A minibinder against the UbiX carboxy-lyase of Alphaproteobacteria

The starting design is a 64-residue minibinder that meets its target, the 3-polyprenyl-4-hydroxybenzoate carboxy-lyase UbiX, with two helices and a strand. No experiment stands behind the structures or outcomes described here; all are computed predictions.

Target sequence: MSAPLTPPRVILGVAGASGAVLALEAARHLQTIGAEIDLVASTAAERTLSEEIGPDAFGALSGMATRCHEIGNIGADIASGSVPVSGMIVAPCSMRSLAAIAHGLDDNLLTRAASVQLKERRGWCC

Starting binder: DDDFAEELVERIRERRGLRLYPASTDDPDEFLREVAEVLAEVDNALVIIVGDGAYIFVDPDPPR

The predicted pose of the binder on its target:
């Protein structure tokens, strides 16, 4: 068996926007490529998953993830840039989360992790 | 609202953004498969799916 590349570690962010099925589909495809999944879902996303898909949808999504992080845990390793993360996908992203990312608000783990992905390669830019 | 999302994406202007359009397909499964493959191959990509668009932010071209 050849020495495979280290599996990609991908942050899956899920915000409270319509299209919650995108989160499940993204997770499924990340699993298919062998990626580790760090799940960060907003409180609104959990509600949207329940309303659009069903009361078990957040649990199913969480079961697909390698690590689940609480949205308020800004001390998580993915928030500091101290771990090698291959990338991040936010699916779906709410306009609120997009605006927070665009303005560098970093007010929860989802927006903080996104800001780390943007800043780690270029230094701080406000 | 795509116009507003595009304005917000431009505010992340320090990084190259590439728009992928899943909105013209009824099958987001194919689009998300492609996105997962990008995330496996491109270091430090940030992908944001908002409205009917997907935006991939990658490092700018390396310094020449």
């Amino acid at each position: 068996m050849s020495a495979p590349l280290t599996p990609p570690r991908v942050i899956l962010g899920v915000a409270g926007a319509s299209g919650a099925v995108l989160a499940l589909e993204a997770a499924r495809h990340l699993q298919t490529i062998g990626a580790e999944i760090d799940l960060v879902a907003s409180t609104a996303a959990e509600r949207t998953l329940s309303e659009e898909i069903g009361p078990d949808a957040f649990g199913a999504l969480s079961g697909m993830a390698t690590r689940c992080h609480e949205i308020g845990n800004i001390g998580a390793d993915i928030a500091s840039g101290s771990v090698p993360v291959s990338g991040m996908i936010v699916a779906p992203c709410s306009m609120r989360s997009l605006a927070a990312i665009a303005h560098g608000l970093d007010d929860n783990l989802l927006t903080r992790a996104a800001s780390v992905q943007l800043k780690e390669r270029r230094g701080w830019c406000c | 609202d795509d116009d507003f999302a595009e304005e917000l994406v431009e505010r992340i202007r320090e990084r190259r953004g590439l728009r992928l359009y899943p909105a013209s397909t009824d099958d987001p499964d194919e689009f998300l498969r492609e996105v997962a493959e990008v995330l496996a191959e491109v270091d430090n990509a940030l992908v944001i799916i908002v409205g009917d668009g997907a935006y991939i932010f990658v490092d700018p071209d390396p310094p020449r």

The binder's first helix lies across the target's Met95, Leu98, Ala102 and Leu118. Its second follows the target helix running from Glu25 to Ile33. Binder residues 44 to 49 pair with the target's backbone between Ser86 and Cys93, extending its β-sheet. Each variant is made from the baseline, the best design so far, and compared with it.

1. Alanine goes in place of the binder's Leu32, a second-helix residue resting on the target's Glu25 and Ala26. Applied to this binder, the substitution is predicted to be detrimental to binding. Ala32 touches the target's His29 instead, and the binder's Ala36 loses the target's Leu30. A methyl group is probably too short to fill the space between the helices.

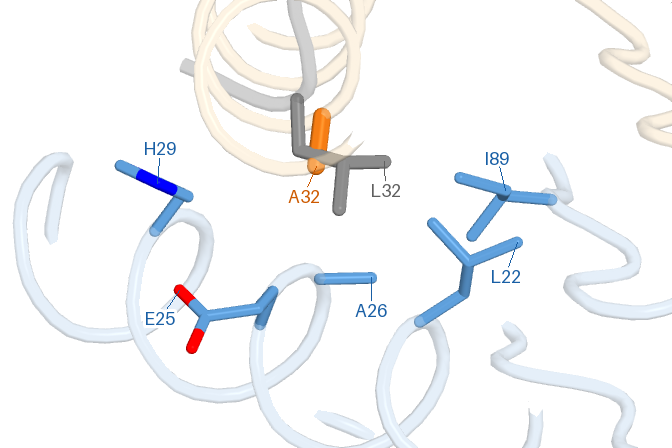
Alanine in place of Leu32, near the target's Glu25, Ala26 and His29, with the old side chain gray, the new one orange and target residues blue. The close-ups each come from a single predicted structure, whose polar contacts are dashed; the text follows the consensus of the predictions, so the two can differ.

2. Asparagine replaces Asp43, a loop residue grazing the target's Ser86, and phenylalanine replaces Ala45, whose backbone pairs with the target's Met88. The expectation is that the pair weakens binding. The binder adopts a different pose, in which Phe45 hydrogen-bonds through its backbone to the target's Cys93 and lies against Ser94, Met95 and Leu98. Losing the original strand register is a plausible cost, though neither substitution can be blamed alone.

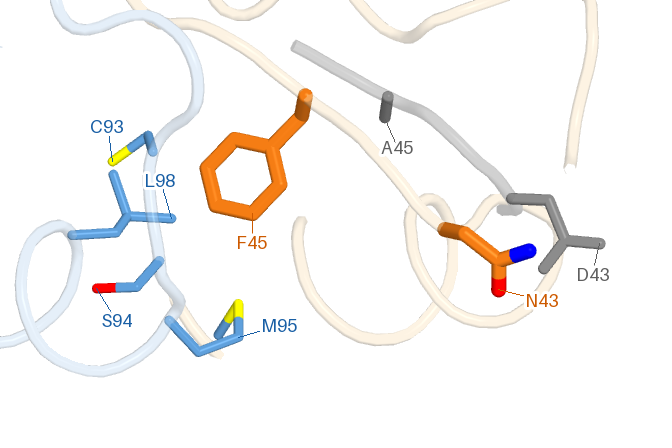
Phenylalanine in place of Ala45 and asparagine in place of Asp43, with the old binder laid onto the new pose by the target's Cys93, Ser94, Met95 and Leu98.

3. Isoleucine takes the place of Leu46, a strand residue in contact with the target's Met88, Ala114 and Leu118. In the prediction, this substitution severely compromises affinity. No reliable pose emerges, so there are no new contacts to explain the loss. Since the two side chains are nonpolar isomers, the site may be sensitive to exact shape.

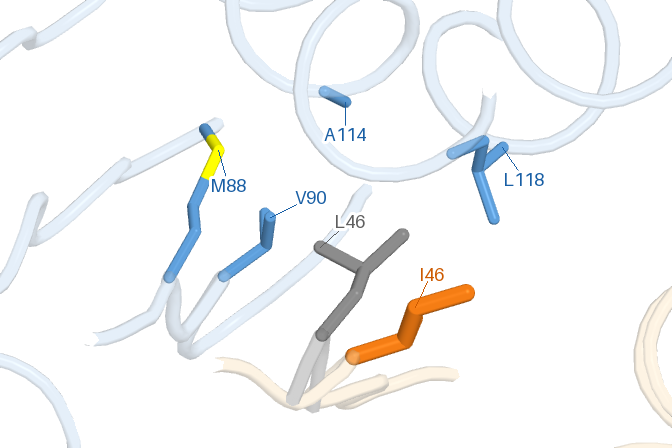
Isoleucine in place of Leu46, with the variant laid onto the earlier pose near the target's Met88, Ala114 and Leu118.

4. Threonine stands in place of Val50, which sits on the binder's strand against the target's Cys93 and Leu98. Swap it in and the design ends up a far weaker binder by prediction. The complex can no longer be modelled with confidence. Threonine keeps valine's outline but trades a methyl for a hydroxyl, which is probably costly to bury on this nonpolar patch.

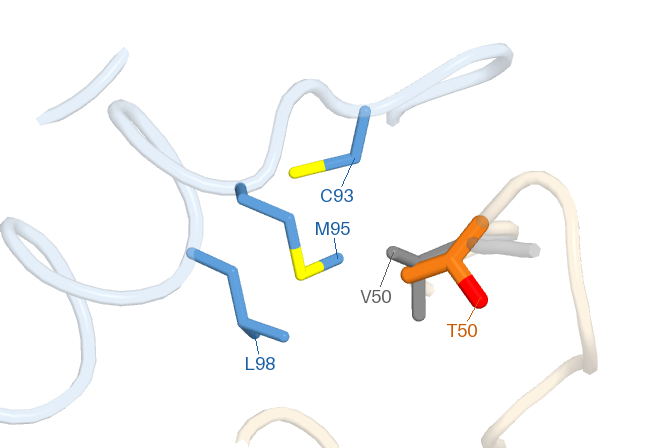
Threonine in place of Val50, beside the target's Cys93, Met95 and Leu98.

5. Tyrosine goes in place of Arg16 on the first helix, and alanine in place of Asp59 in a loop; neither original residue keeps steady contact with the target. This variant's predicted grip is tighter than before, and it becomes the baseline, carrying both substitutions forward. Tyr16 settles on the target's Leu118 and Lys119, while Ala59 just brushes Arg121. Elsewhere, the binder's Val35 and Ala40 gain the target's Ile89 and Ile33, respectively. An aromatic ring should suit a leucine and the hydrocarbon stem of a lysine better than a positive charge does, but the credit belongs to the pair.

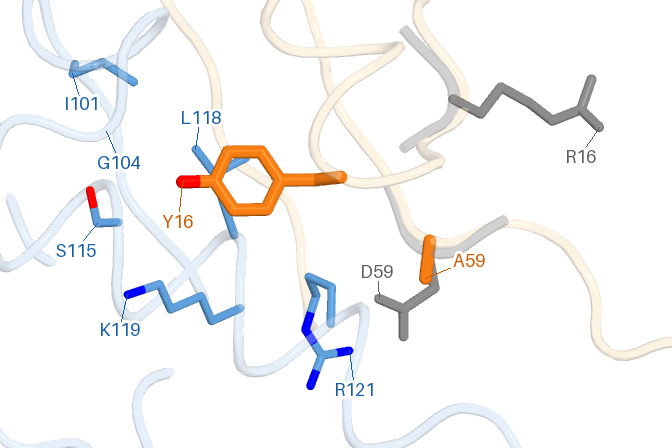
Tyrosine in place of Arg16 and alanine in place of Asp59, with the old binder laid onto the new pose near the target's Leu118, Lys119 and Arg121.

6. Two strand residues change: proline replaces Ala45, the backbone partner of the target's Met88, and leucine replaces Ile48, which touches the target's Val90, Cys93 and Leu98. Together they are predicted to be neutral for binding, and the baseline stands. Pro45 keeps a backbone bond to Met88, presumably through its carbonyl, while Leu48 retains only Val90. The binder's Asp29 loses its salt bridge to the target's Arg28, but Asn44 gains hydrogen bonds to the target's Gly87 and Gln117. Gains and losses may cancel.

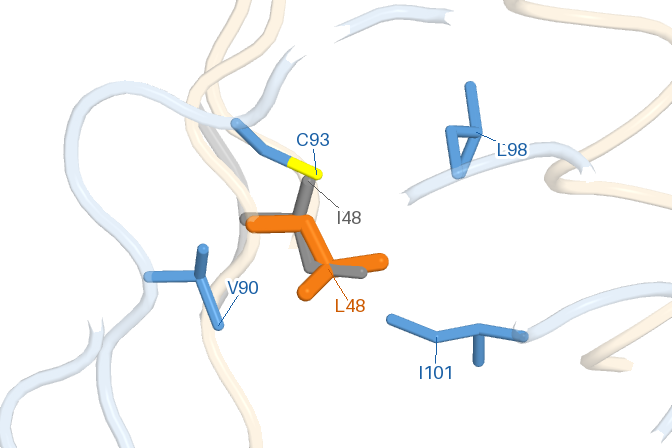
Leucine in place of Ile48, near the target's Val90, Cys93 and Leu98.

7. Tyrosine takes the place of Leu8, which lies on the first helix against the target's Leu98, Ala99 and Ala102. The expectation is that binding stays about the same, so the baseline keeps leucine. Tyr8 holds those contacts and adds the target's Met95 and His103, while the binder's Phe4 loses Met95. The ring seems to fit, but partly by taking over surface that was already covered.

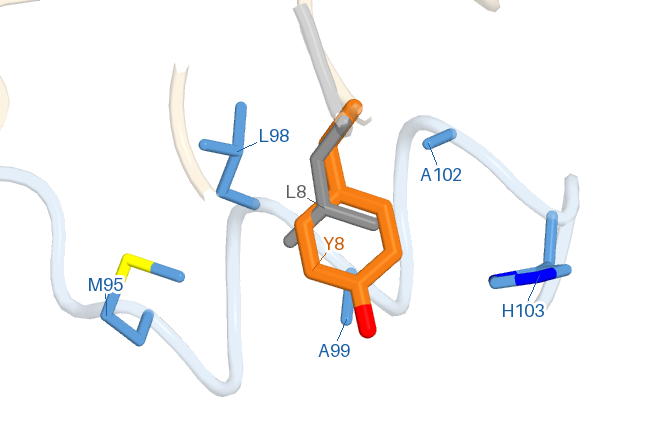
Tyrosine in place of Leu8, among the target's Met95, Leu98, Ala99, Ala102 and His103.

8. Arginine goes in place of Asp29, a second-helix residue that forms a salt bridge with the target's Arg28 and hydrogen bonds with His29, while lying close to the like charge of Glu25. The substitution compromises predicted affinity. Arg29 makes a salt bridge with Glu25 but gives up the bonds to Arg28 and His29. One new ion pair apparently does not repay the loss, perhaps because a positive charge now sits near Arg28.

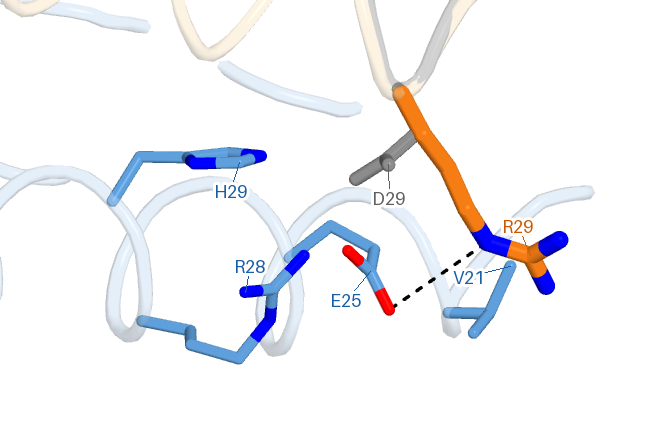
Arginine in place of Asp29, facing the target's Glu25, Arg28 and His29.

9. Lysine replaces Arg11, which leans from the first helix onto the target's Ala102 and His103. With lysine swapped in, the design is predicted to bind much like the baseline, which is retained. Lys11 touches the same two residues, suggesting that a long, flexible stem serves here without arginine's particular head group.

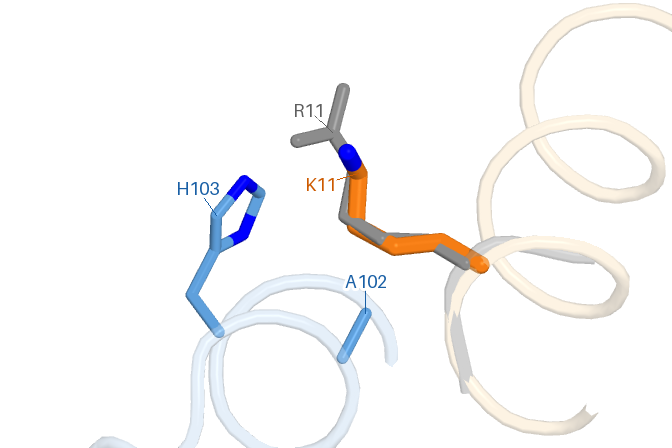
Lysine in place of Arg11, next to the target's Ala102 and His103.

10. Serine stands in place of Gly17, a loop residue with no lasting target contact, and alanine in place of Asp29, the partner of the target's Arg28 and His29. The variant's modelled grip is looser than before. Ser17 still makes no steady contact, and Ala29 only skims the target's Glu25 and His29. Losing aspartate's polar bonds would agree with the arginine result, although replacing a loop glycine may carry its own cost.

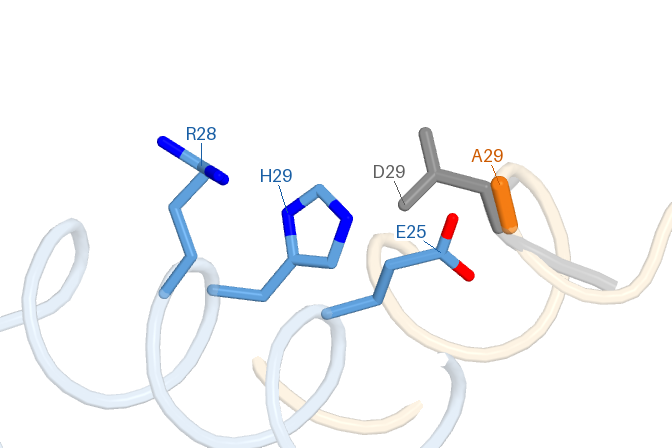
Alanine in place of Asp29, near the target's Glu25, Arg28 and His29.

11. Lysine goes in place of Ala5, which touches the target's Met95 from the first helix, and threonine in place of Arg33, which rests on the target's His29 from the second. Applied together, they are predicted to be neutral, and neither is kept. Lys5 still meets Met95, and Thr33 hydrogen-bonds to His29. Both positions probably lie near the rim of the interface, where polar groups can reach water.

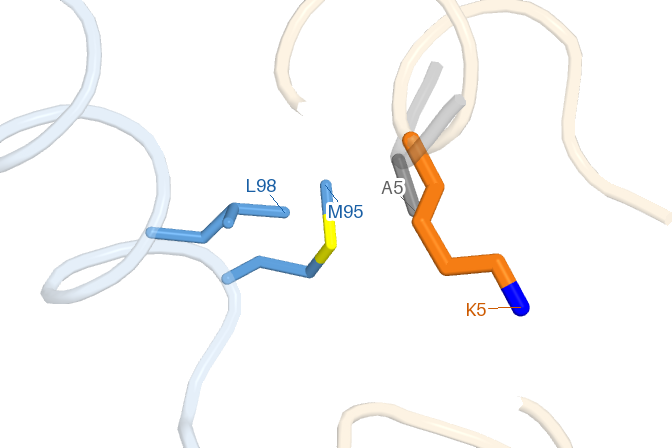
Lysine in place of Ala5, by the target's Met95 and Leu98.

12. Tryptophan takes the place of Phe4, which lies against the target's Met95 near the start of the first helix. The expectation is that this leaves binding essentially unchanged, and the baseline stays. Trp4 hardly reaches Met95. As with tyrosine at position 8, loosening this contact has little apparent cost, so it is probably a minor one.

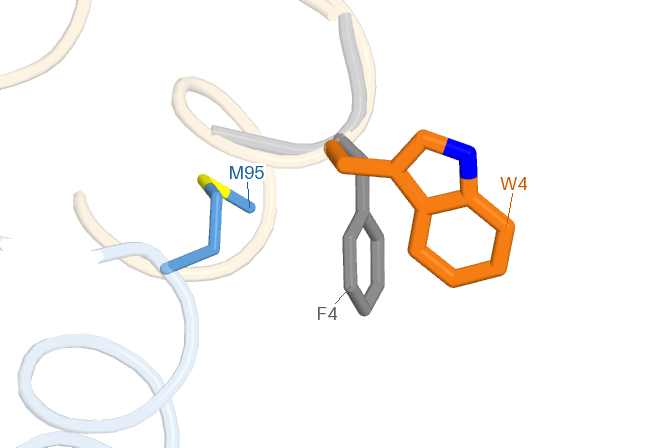
Tryptophan in place of Phe4, near the target's Met95.

13. Methionine replaces Arg33, the second-helix neighbor of the target's His29, and asparagine replaces Ala45, the strand partner of the target's Met88. The pair compromises computed affinity. Both new residues preserve those contacts, while the binder's Pro28 and Ala40 lose the target's Leu22 and Ile33, respectively. Variants that match the baseline show each of these losses too, so the contacts give no clear cause.

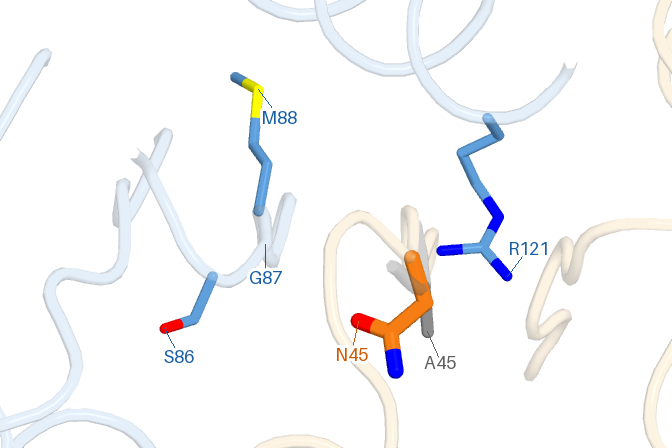
Asparagine in place of Ala45, alongside the target's Ser86, Gly87, Met88 and Arg121.

14. Valine goes in place of Leu32, which in the current baseline reaches the target's Leu22 as well as Glu25 and Ala26. Swap it in and the design ends up a much weaker predicted binder. Val32 keeps Glu25 and Ala26 and adds His29, but misses Leu22. The binder's Pro28 also loses Leu22, and Asp29 loses its salt bridge. With both alanine and valine falling short, leucine's reach seems important, and valine's poor suitability for helices may add to the damage.

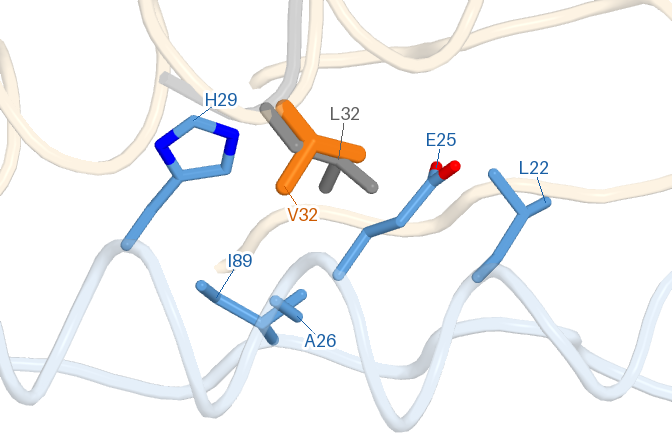
Valine in place of Leu32, near the target's Leu22, Glu25, Ala26 and His29.

15. Valine stands in place of Leu46, the strand residue now touching the target's Met88 and Leu118. This variant's predicted grip is tighter than before, and it becomes the baseline. Val46 keeps both contacts and adds the target's Gln117, while the binder's Leu18 and Phe57 join in against Leu118. A compact side chain that favors strands may let its neighbors close in. Valine and isoleucine both branch at the β-carbon, so isoleucine's poor result more likely reflects its extra carbon at that branch than branching itself.

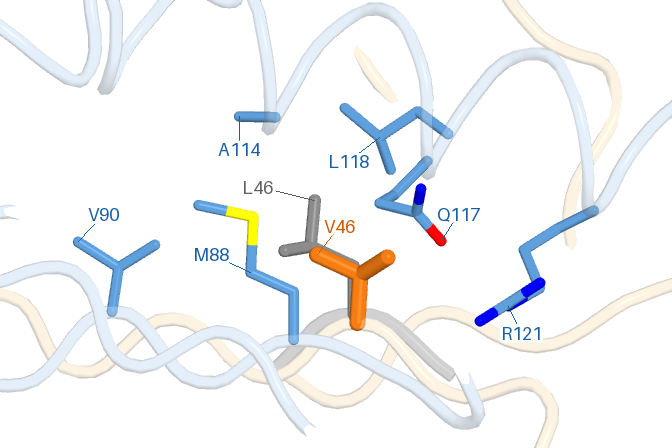
Valine in place of Leu46, among the target's Met88, Gln117 and Leu118.

16. Leucine takes the place of Ala36, which nestles on the second helix against the target's His29, Leu30 and Ile33. Applied to this binder, the substitution is predicted to be highly detrimental. Leu36 exchanges Ile33 for the target's Ile89, the binder's Leu32 loses the target's Leu22, and Asp29 loses its salt bridge and its backbone hydrogen bond with the target. The added bulk probably wedges the helices apart.

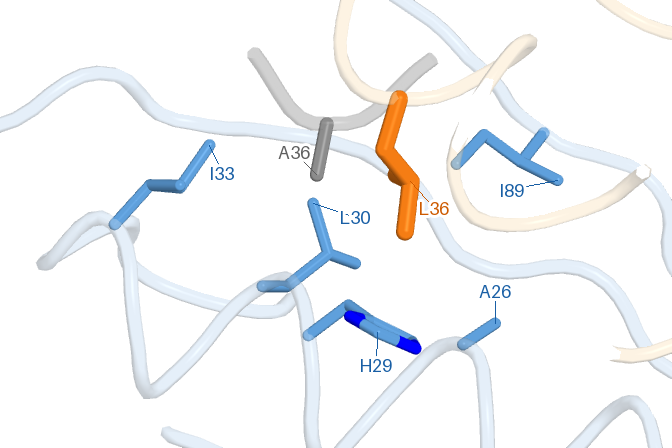
Leucine in place of Ala36, near the target's His29, Leu30, Ile33 and Ile89.

The best design overall is variant 15, which carries Tyr16, Val46 and Ala59. Its interface is modelled with confidence, and it is predicted to bind far better than the starting design.

Final binder: DDDFAEELVERIRERYGLRLYPASTDDPDEFLREVAEVLAEVDNAVVIIVGDGAYIFVAPDPPR

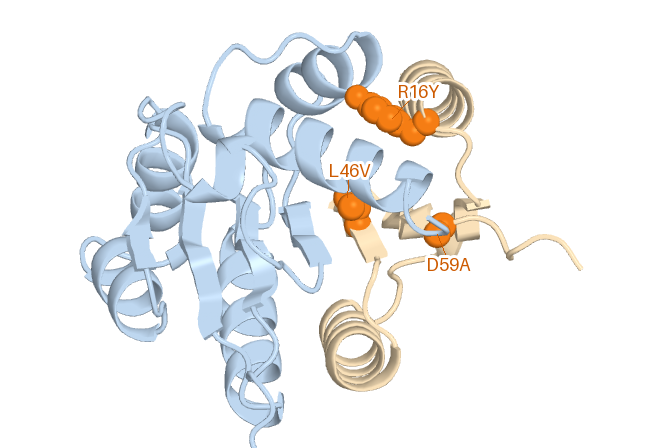
The whole final complex, with the target pale blue, the binder pale orange and the side chains that differ from the start as orange spheres.

The predictions favor a binder that pairs its strand with the target's Ser86 to Cys93 stretch and surrounds that pairing with closely fitted nonpolar side chains. On the strand, they favor valine at binder position 46, against the target's Met88 and Leu118, and valine at 50, against Cys93 and Leu98. Isoleucine at the first and a hydroxyl at the second are best avoided. Alanine remains a sound choice at 45, although proline is tolerated alongside Leu48.

On the second helix, the predictions favor leucine's reach at binder position 32, a small alanine at 36, and aspartate at 29 facing the target's Arg28 and His29. Shortening 32, enlarging 36 or reversing the charge at 29 each lowers predicted affinity. Tyr16 and Ala59 are favored as a pair, with the ring covering the target's Leu118 and Lys119. Binder positions 4, 5, 8 and 11 accept the alternatives tried without predicted gain, which suggests that this target rewards fit at the core of the interface more than added bulk along the first helix.